# Mutating a helical minibinder against a RimJ/RimL family N-acetyltransferase

A tyrosine sat at the heart of this site, on a helix beside strands bearing phenylalanine and isoleucine. The target was a RimJ/RimL family protein N-acetyltransferase from Flavobacteriales, and the binder had 67 residues.

Target: MEVTIRPLEENDAKISYLWRNDIEIWKYTGSKPTQAITYEIEKEWIKKVLKRENEIRFAICVGDNNEYVGNVQLTNITKTDAEFHIFVGNKEFHNKGIGTKATNLILNYSDKVLQLKIVYLFVNKENVAAIKSYKKCGFYEIERNKEQLKLIIKL

Starting binder: MEKKISKEELERLIKKFKENLRSFINKFEEEYKNGELSEEDIKEAIQLVVIMIQQFPHQVRRKAEEQ

A model of the two together, with the target as the first chain:
């Protein structure tokens, strides 16, 4: 299955707000929404984050129709480092290697376009599948605390 | 209301974009010349160039919002 990334757009909120209301996506975080996320709430959030200078946010797209299935982004971008975040919001596409392919795309972008030296992430210790996937992409653990691991990859 | 970027800022962004694209293309050509690229590497490089092009309007908009 072909996987691409493109810039996240405000109108992507028409799809992504549905993912935000799925309790499963908050399983490994402490940040459950306290109210239902509407299209307008999601759209305003996307509009806000797209103005941030030290972030680059992408939509993950799959197949011949470029179906929007998830988000991948770099935050806290410096000249040498960035923090990586990914989630595949459409459950139909879980466990199909889409997250791994999107991760490799943004890592290659980080290396060859942004010329970063390190990309890092935080992942809940209990999310074994994600940890395994990140390690297959070349990430390795450098720190841990009560709930999370910090993984890095040197580019 | 849509904000407009200054002429000076736009020229700076265009110059930086051109330098980044040139640097990327030069690195890609060097790797090809050394026999380091597969067909899949070429497809991926094209994807990266497309991403760079798609990102430029967002960079301009972001700078306009800072003014």
């Amino acid at each position: 299955m072909e996987v691409t990334i493109r810039p996240l757009e405000e109108n992507d909120a028409k799809i992504s707000y549905l993912w935000r209301n799925d309790i499963e996506i908050w399983k490994y975080t402490g940040s459950k929404p306290t109210q239902a996320i509407t299209y307008e709430i999601e759209k305003e959030w996307i509009k806000k984050v797209l103005k941030r200078e030290n972030e680059i946010r992408f939509a993950i797209c799959v197949g011949d129709n470029n179906e929007y299935v998830g988000n991948v982004q770099l935050t806290n971008i410096t000249k040498t480092d960035a923090e990586f975040h990914i989630f595949v919001g459409n459950k139909e596409f879980h466990n199909k290697g889409i997250g791994t392919k999107a991760t490799n795309l943004i890592l290659n972008y980080s290396d060859k376009v942004l010329q970063l030296k390190i990309v890092y992430l935080f992942v809940n210790k209990e999310n074994v599948a994600a940890i395994k996937s990140y390690k297959k992409c070349g990430f390795y653990e450098i720190e841990r605390n009560k709930e999370q691991l910090k993984l890095i990859i040197k580019l | 209301m849509e904000k407009k970027i200054s002429k000076e800022e736009l020229e700076r962004l265009i110059k930086k974009f051109k330098e980044n694209l040139r640097s990327f293309i030069n690195k890609f050509e060097e790797e090809y010349k050394n026999g380091e690229l597969s067909e899949e590497d070429i497809k991926e490089a094209i994807q990266l160039v497309v991403i760079m092009i798609q990102q430029f309007p967002h960079q301009v908009r972001r700078k306009a919002e800072e003014q």

All structures and changes in binding were computed, and none was measured. Each mutant was built on the running best and compared with it, and its mutations were dropped unless noted. Mutated positions always belong to the binder.

## Q55->V

Q55, on the binder's second helix, rested against target F58. Valine was predicted to be advantageous and was carried forward. It touched target I56 as well as F58, probably suiting these greasy strand residues better than a polar amide.

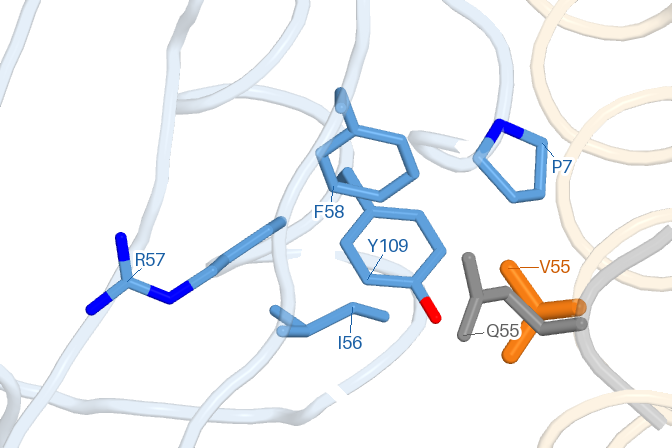
Q55->V near target I56 and F58, with the old side chain gray, the new one orange and target residues blue. The close-ups each come from a single predicted structure, whose polar contacts are dashed; the text counts only contacts that most of the models share.

## I51->M and V55->W

I51 nestled against target I5, F58 and Y109, and V55 against I56 and F58. The mutant underperformed badly in silico. Methionine added target L105, while tryptophan left F58 for P7 and R57, suggesting too much bulk at one or both positions.

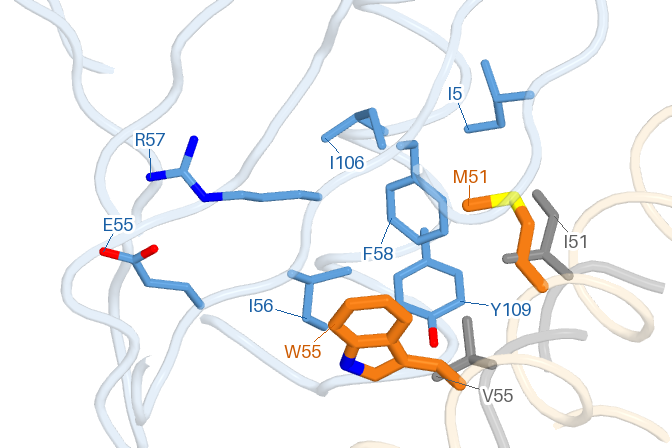
I51->M and V55->W with target I5, I56, R57, F58 and Y109.

## K43->I and E44->W

K43 grazed target E2, and E44 hydrogen-bonded to target N108. The pair was predicted to destabilize the complex. Isoleucine found no lasting partner, and tryptophan lay against target L105 and N108, perhaps a poor exchange for the hydrogen bond.

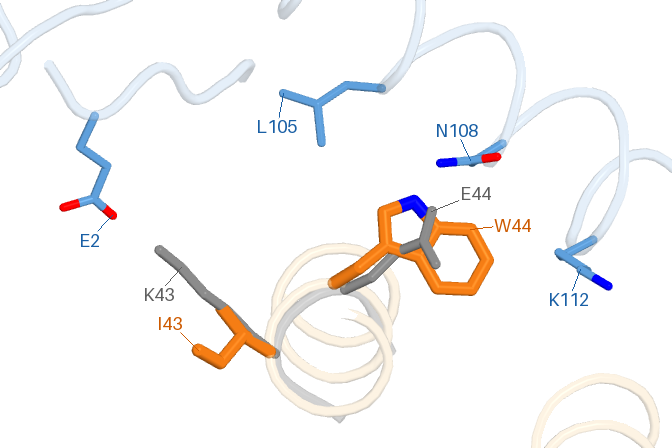
K43->I and E44->W with target E2, L105 and N108.

## E44->F and R61->Y

E44 had its bond to target N108, while R61 only brushed target E10. This mutant underperformed in silico. Y61 made no stable contact, and F44 touched target L105 and N108, where an aromatic again seemed unable to replace the polar bond.

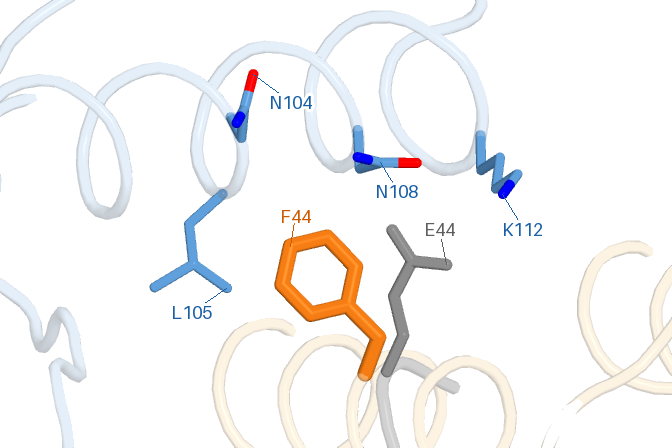
E44->F with target L105 and N108.

## Q47->E and I51->V

Q47 skimmed target E2, V3, T4 and L105, and I51 met target I5, F58 and Y109. These mutations were predicted to be severely damaging. Glutamate put a like charge near target E2, and the shorter valine lost I5. Either could have been responsible.

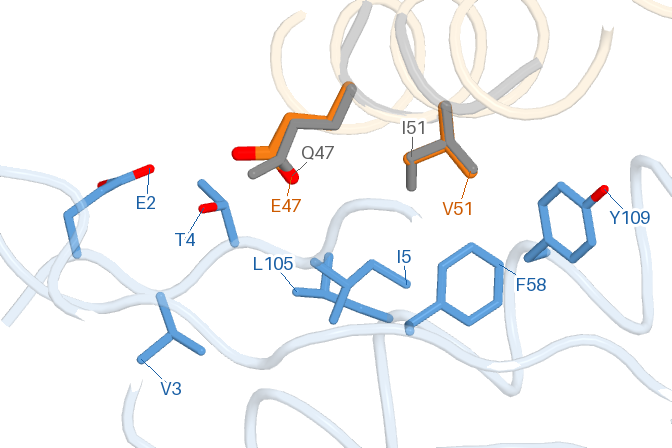
Q47->E and I51->V with target E2, I5, F58 and Y109.

## M52->A

M52 leaned on target V113. Alanine was predicted to destabilize the complex greatly. The binder could not be placed reliably, which suggested that methionine's long nonpolar side chain helped seat it.

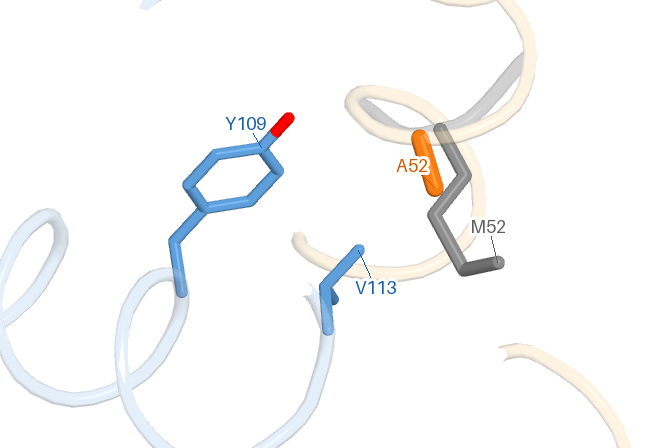
M52->A with target Y109 and V113.

## E44->D and R62->S

E44 bonded to target N108, while R62 touched target K51 and hydrogen-bonded to the backbone of L50, R52 and E55. The mutant underperformed in silico. Aspartate only grazed target N108 and serine only grazed K51, so both were probably too short.

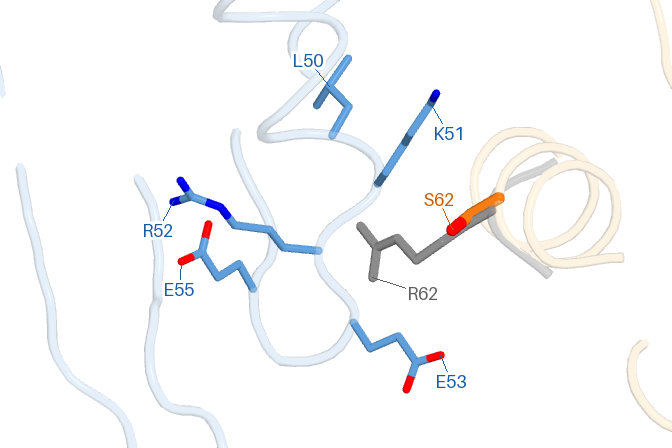
R62->S with target L50, K51, R52 and E55.

## R62->M and E65->Q

R62 held those backbone bonds, and E65 lightly touched target K51. The combination was predicted to be damaging. Q65 had no regular partner, and methionine lay against target L50, offering length but no hydrogen-bond donor, a plausible cause.

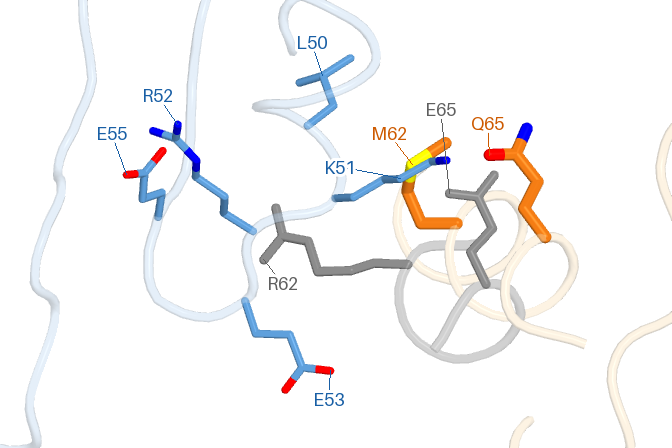
R62->M and E65->Q with target L50, K51, R52 and E55.

## L48->Y and E66->Y

L48 fitted among target N108, Y109 and K112, and E66 sat near the like-charged target E53. A large destabilization was predicted. No dependable pose emerged. Tyrosine may have crowded the leucine's niche, though neither mutation was tested alone.

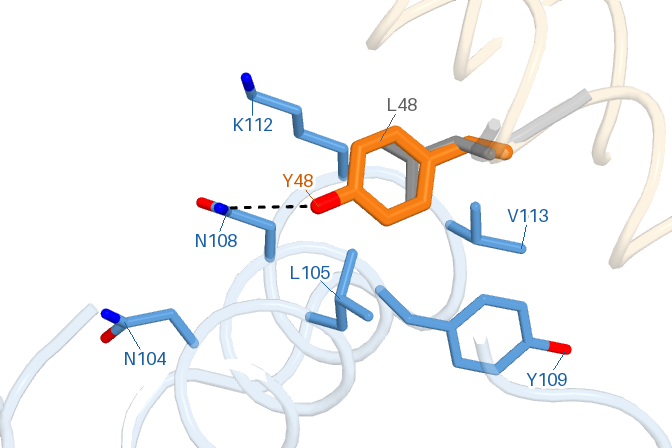
L48->Y with target N108, Y109 and K112.

## E66->Q

E66 faced the negative charge of target E53. Glutamine was predicted to be tolerated, with essentially no change, and the running best stood. It hydrogen-bonded to target E53, but apparently this peripheral pairing mattered little.

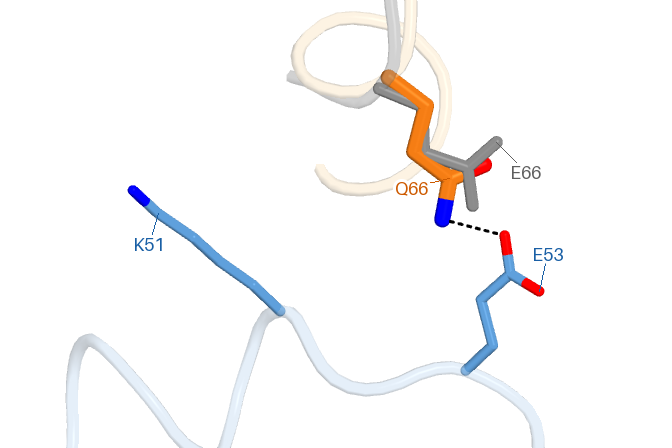
E66->Q with target K51 and E53.

## L48->S and H58->Y

L48 contacted target N108, Y109 and K112, and H58 rested on target P7. In silico, the mutant underperformed by a wide margin. Tyrosine kept P7, and serine hydrogen-bonded to target N108 and the Y109 backbone. Losing leucine's nonpolar bulk was the likelier cost.

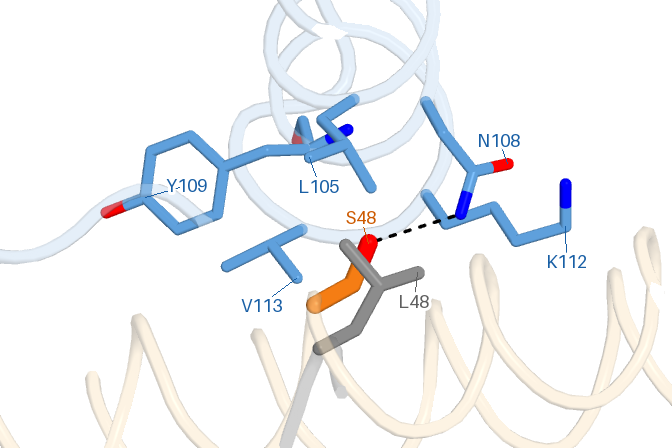
L48->S with target N108, Y109 and K112.

## I51->D

I51 filled the space between target I5, F58 and Y109. Aspartate was predicted to be highly damaging. The model settled on no trustworthy arrangement, probably because burying a charge among hydrophobic residues is costly.

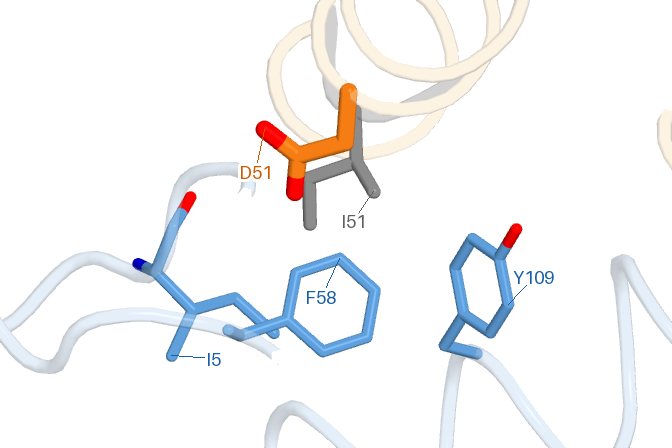
I51->D with target I5, F58 and Y109.

## V55->A and K63->R

V55 touched target I56 and F58, while K63 had no consistent contact. Together the mutations were predicted to destabilize the complex sharply. The pose became uncertain, and I would suspect that alanine left the strand patch uncovered.

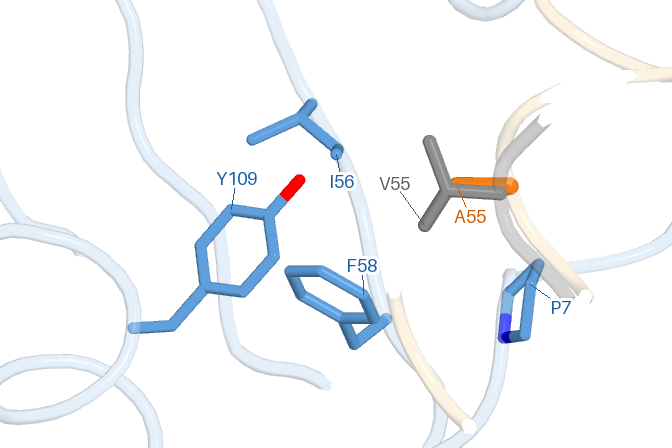
V55->A with target I56 and F58.

## N20->H and I25->A

Neither N20 nor I25, both on the binder's first helix, regularly touched the target. The mutant far outperformed the running best in silico, and both mutations were carried forward. H20 settled against target V113 and L114, while A25 stayed clear. Binder S23 also gained target V113, Q115 and a hydrogen bond to the K112 backbone. Closer engagement of this helix probably helped, although the credit could not be divided.

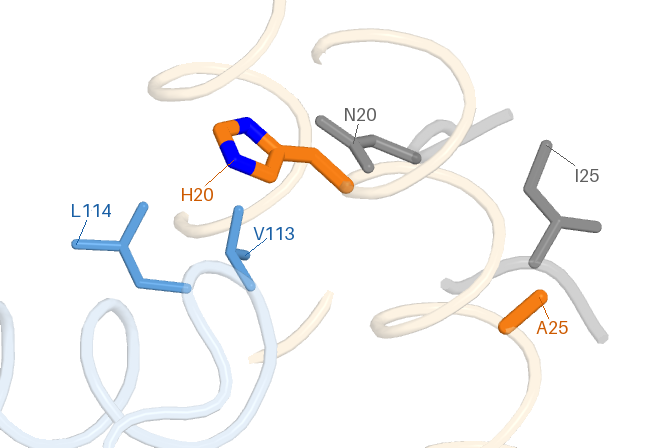
N20->H and I25->A with target V113 and L114.

## F24->L and G35->Q

F24 shared a backbone hydrogen bond with target K112, and G35 lay in a loop without target contacts. The pair was predicted to be damaging. Leucine kept the bond and leaned on K112, Q35 found no partner, and binder S23 lost target V113. These small shifts did not clearly explain the result.

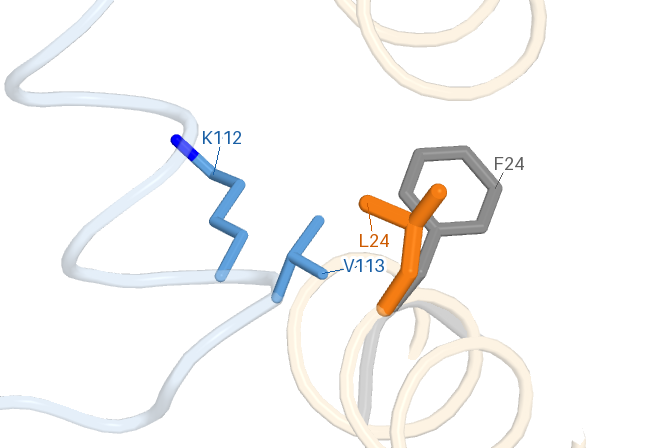
F24->L with target K112 and V113.

## F24->L and Q47->E

F24 had that backbone bond, and Q47 now rested on target L105. This mutant underperformed heavily in silico. Both contacts survived, though binder S23 again lost target V113. The larger drop than in the previous mutant hinted that a negative charge at 47 was unwelcome.

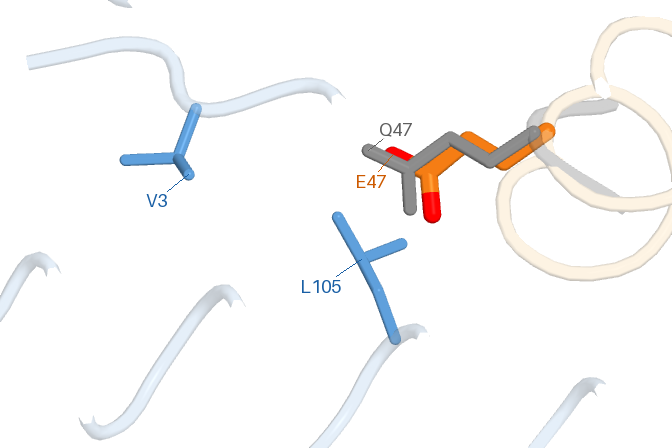
Q47->E with target V3 and L105.

## S23->W and F24->E

S23 touched target V113 and Q115 and, like F24, bonded to the K112 backbone. The prediction was severe destabilization, and no credible pose was found. Tryptophan may have been too large, or glutamate a poor substitute for the nonpolar ring.

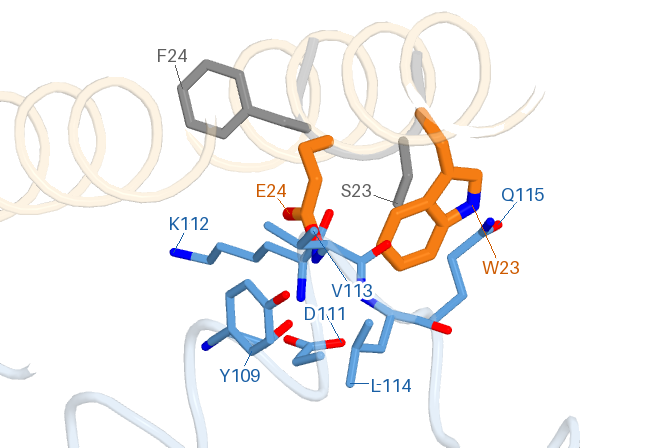
S23->W and F24->E, laid onto the earlier design's pose, with target K112, V113 and Q115.

## S23->N and K33->G

S23 bonded to the target K112 backbone and touched V113 and Q115, while loop residue K33 had no lasting contact. The mutant was predicted to stabilize the complex and became the running best. Asparagine kept both neighbors but bonded to the target V113 backbone instead, and G33 touched nothing consistently. A better-placed bond or a more flexible loop could have contributed.

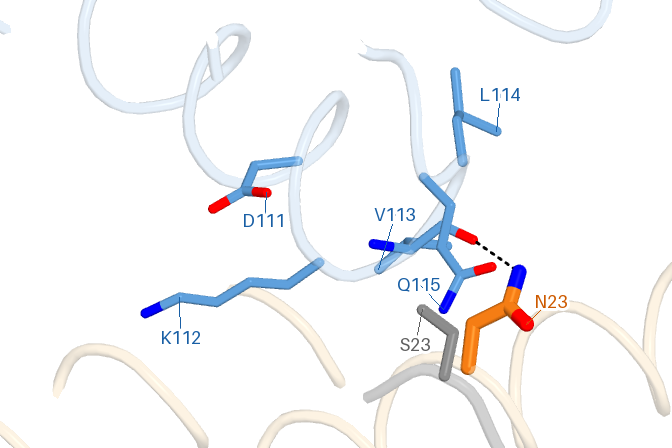
S23->N with target K112, V113 and Q115.

## The resulting design and the target's preferences

That last mutant was the overall best, carrying N20->H, S23->N, I25->A, K33->G and Q55->V. It far outperformed the start in silico, with a confidently predicted interface.

Final binder: MEKKISKEELERLIKKFKEHLRNFANKFEEEYGNGELSEEDIKEAIQLVVIMIQVFPHQVRRKAEEQ

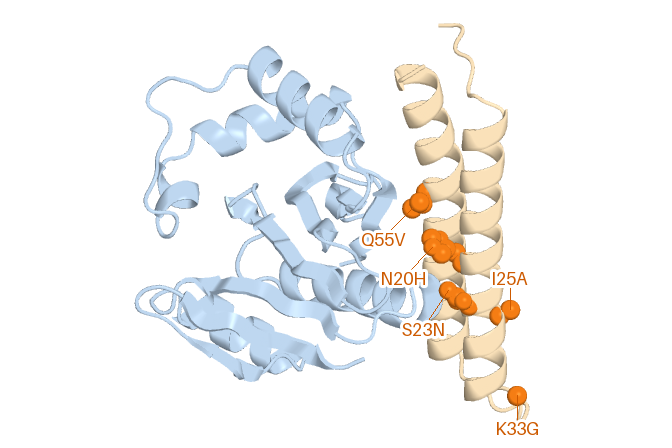
The final complex, with the target pale blue, the binder pale orange and side chains that differ from the start as orange spheres.

The predictions favored a core of well-fitted aliphatic side chains: binder L48 against the target helix, I51 among target I5, F58 and Y109, M52 on target V113, and V55 on target I56 and F58. The evidence was cleanest at 51, 52 and 55, where single mutants were tried.

Around that core, they favored polar side chains with enough reach: binder E44 for target N108, and binder R62, which finally formed a salt bridge with target E10. On the first helix, the favored design placed histidine at 20 and a small hydrogen-bonding residue at 23 against target V113 to Q115, and kept F24.

The predictions argued against charge at 51 and truncation at 52. Less certainly, since the mutations came in pairs, they disfavored aromatics at 44, 48 and 55, tryptophan at 23, glutamate at 47, and shrinking 48, 51, 55 or 62.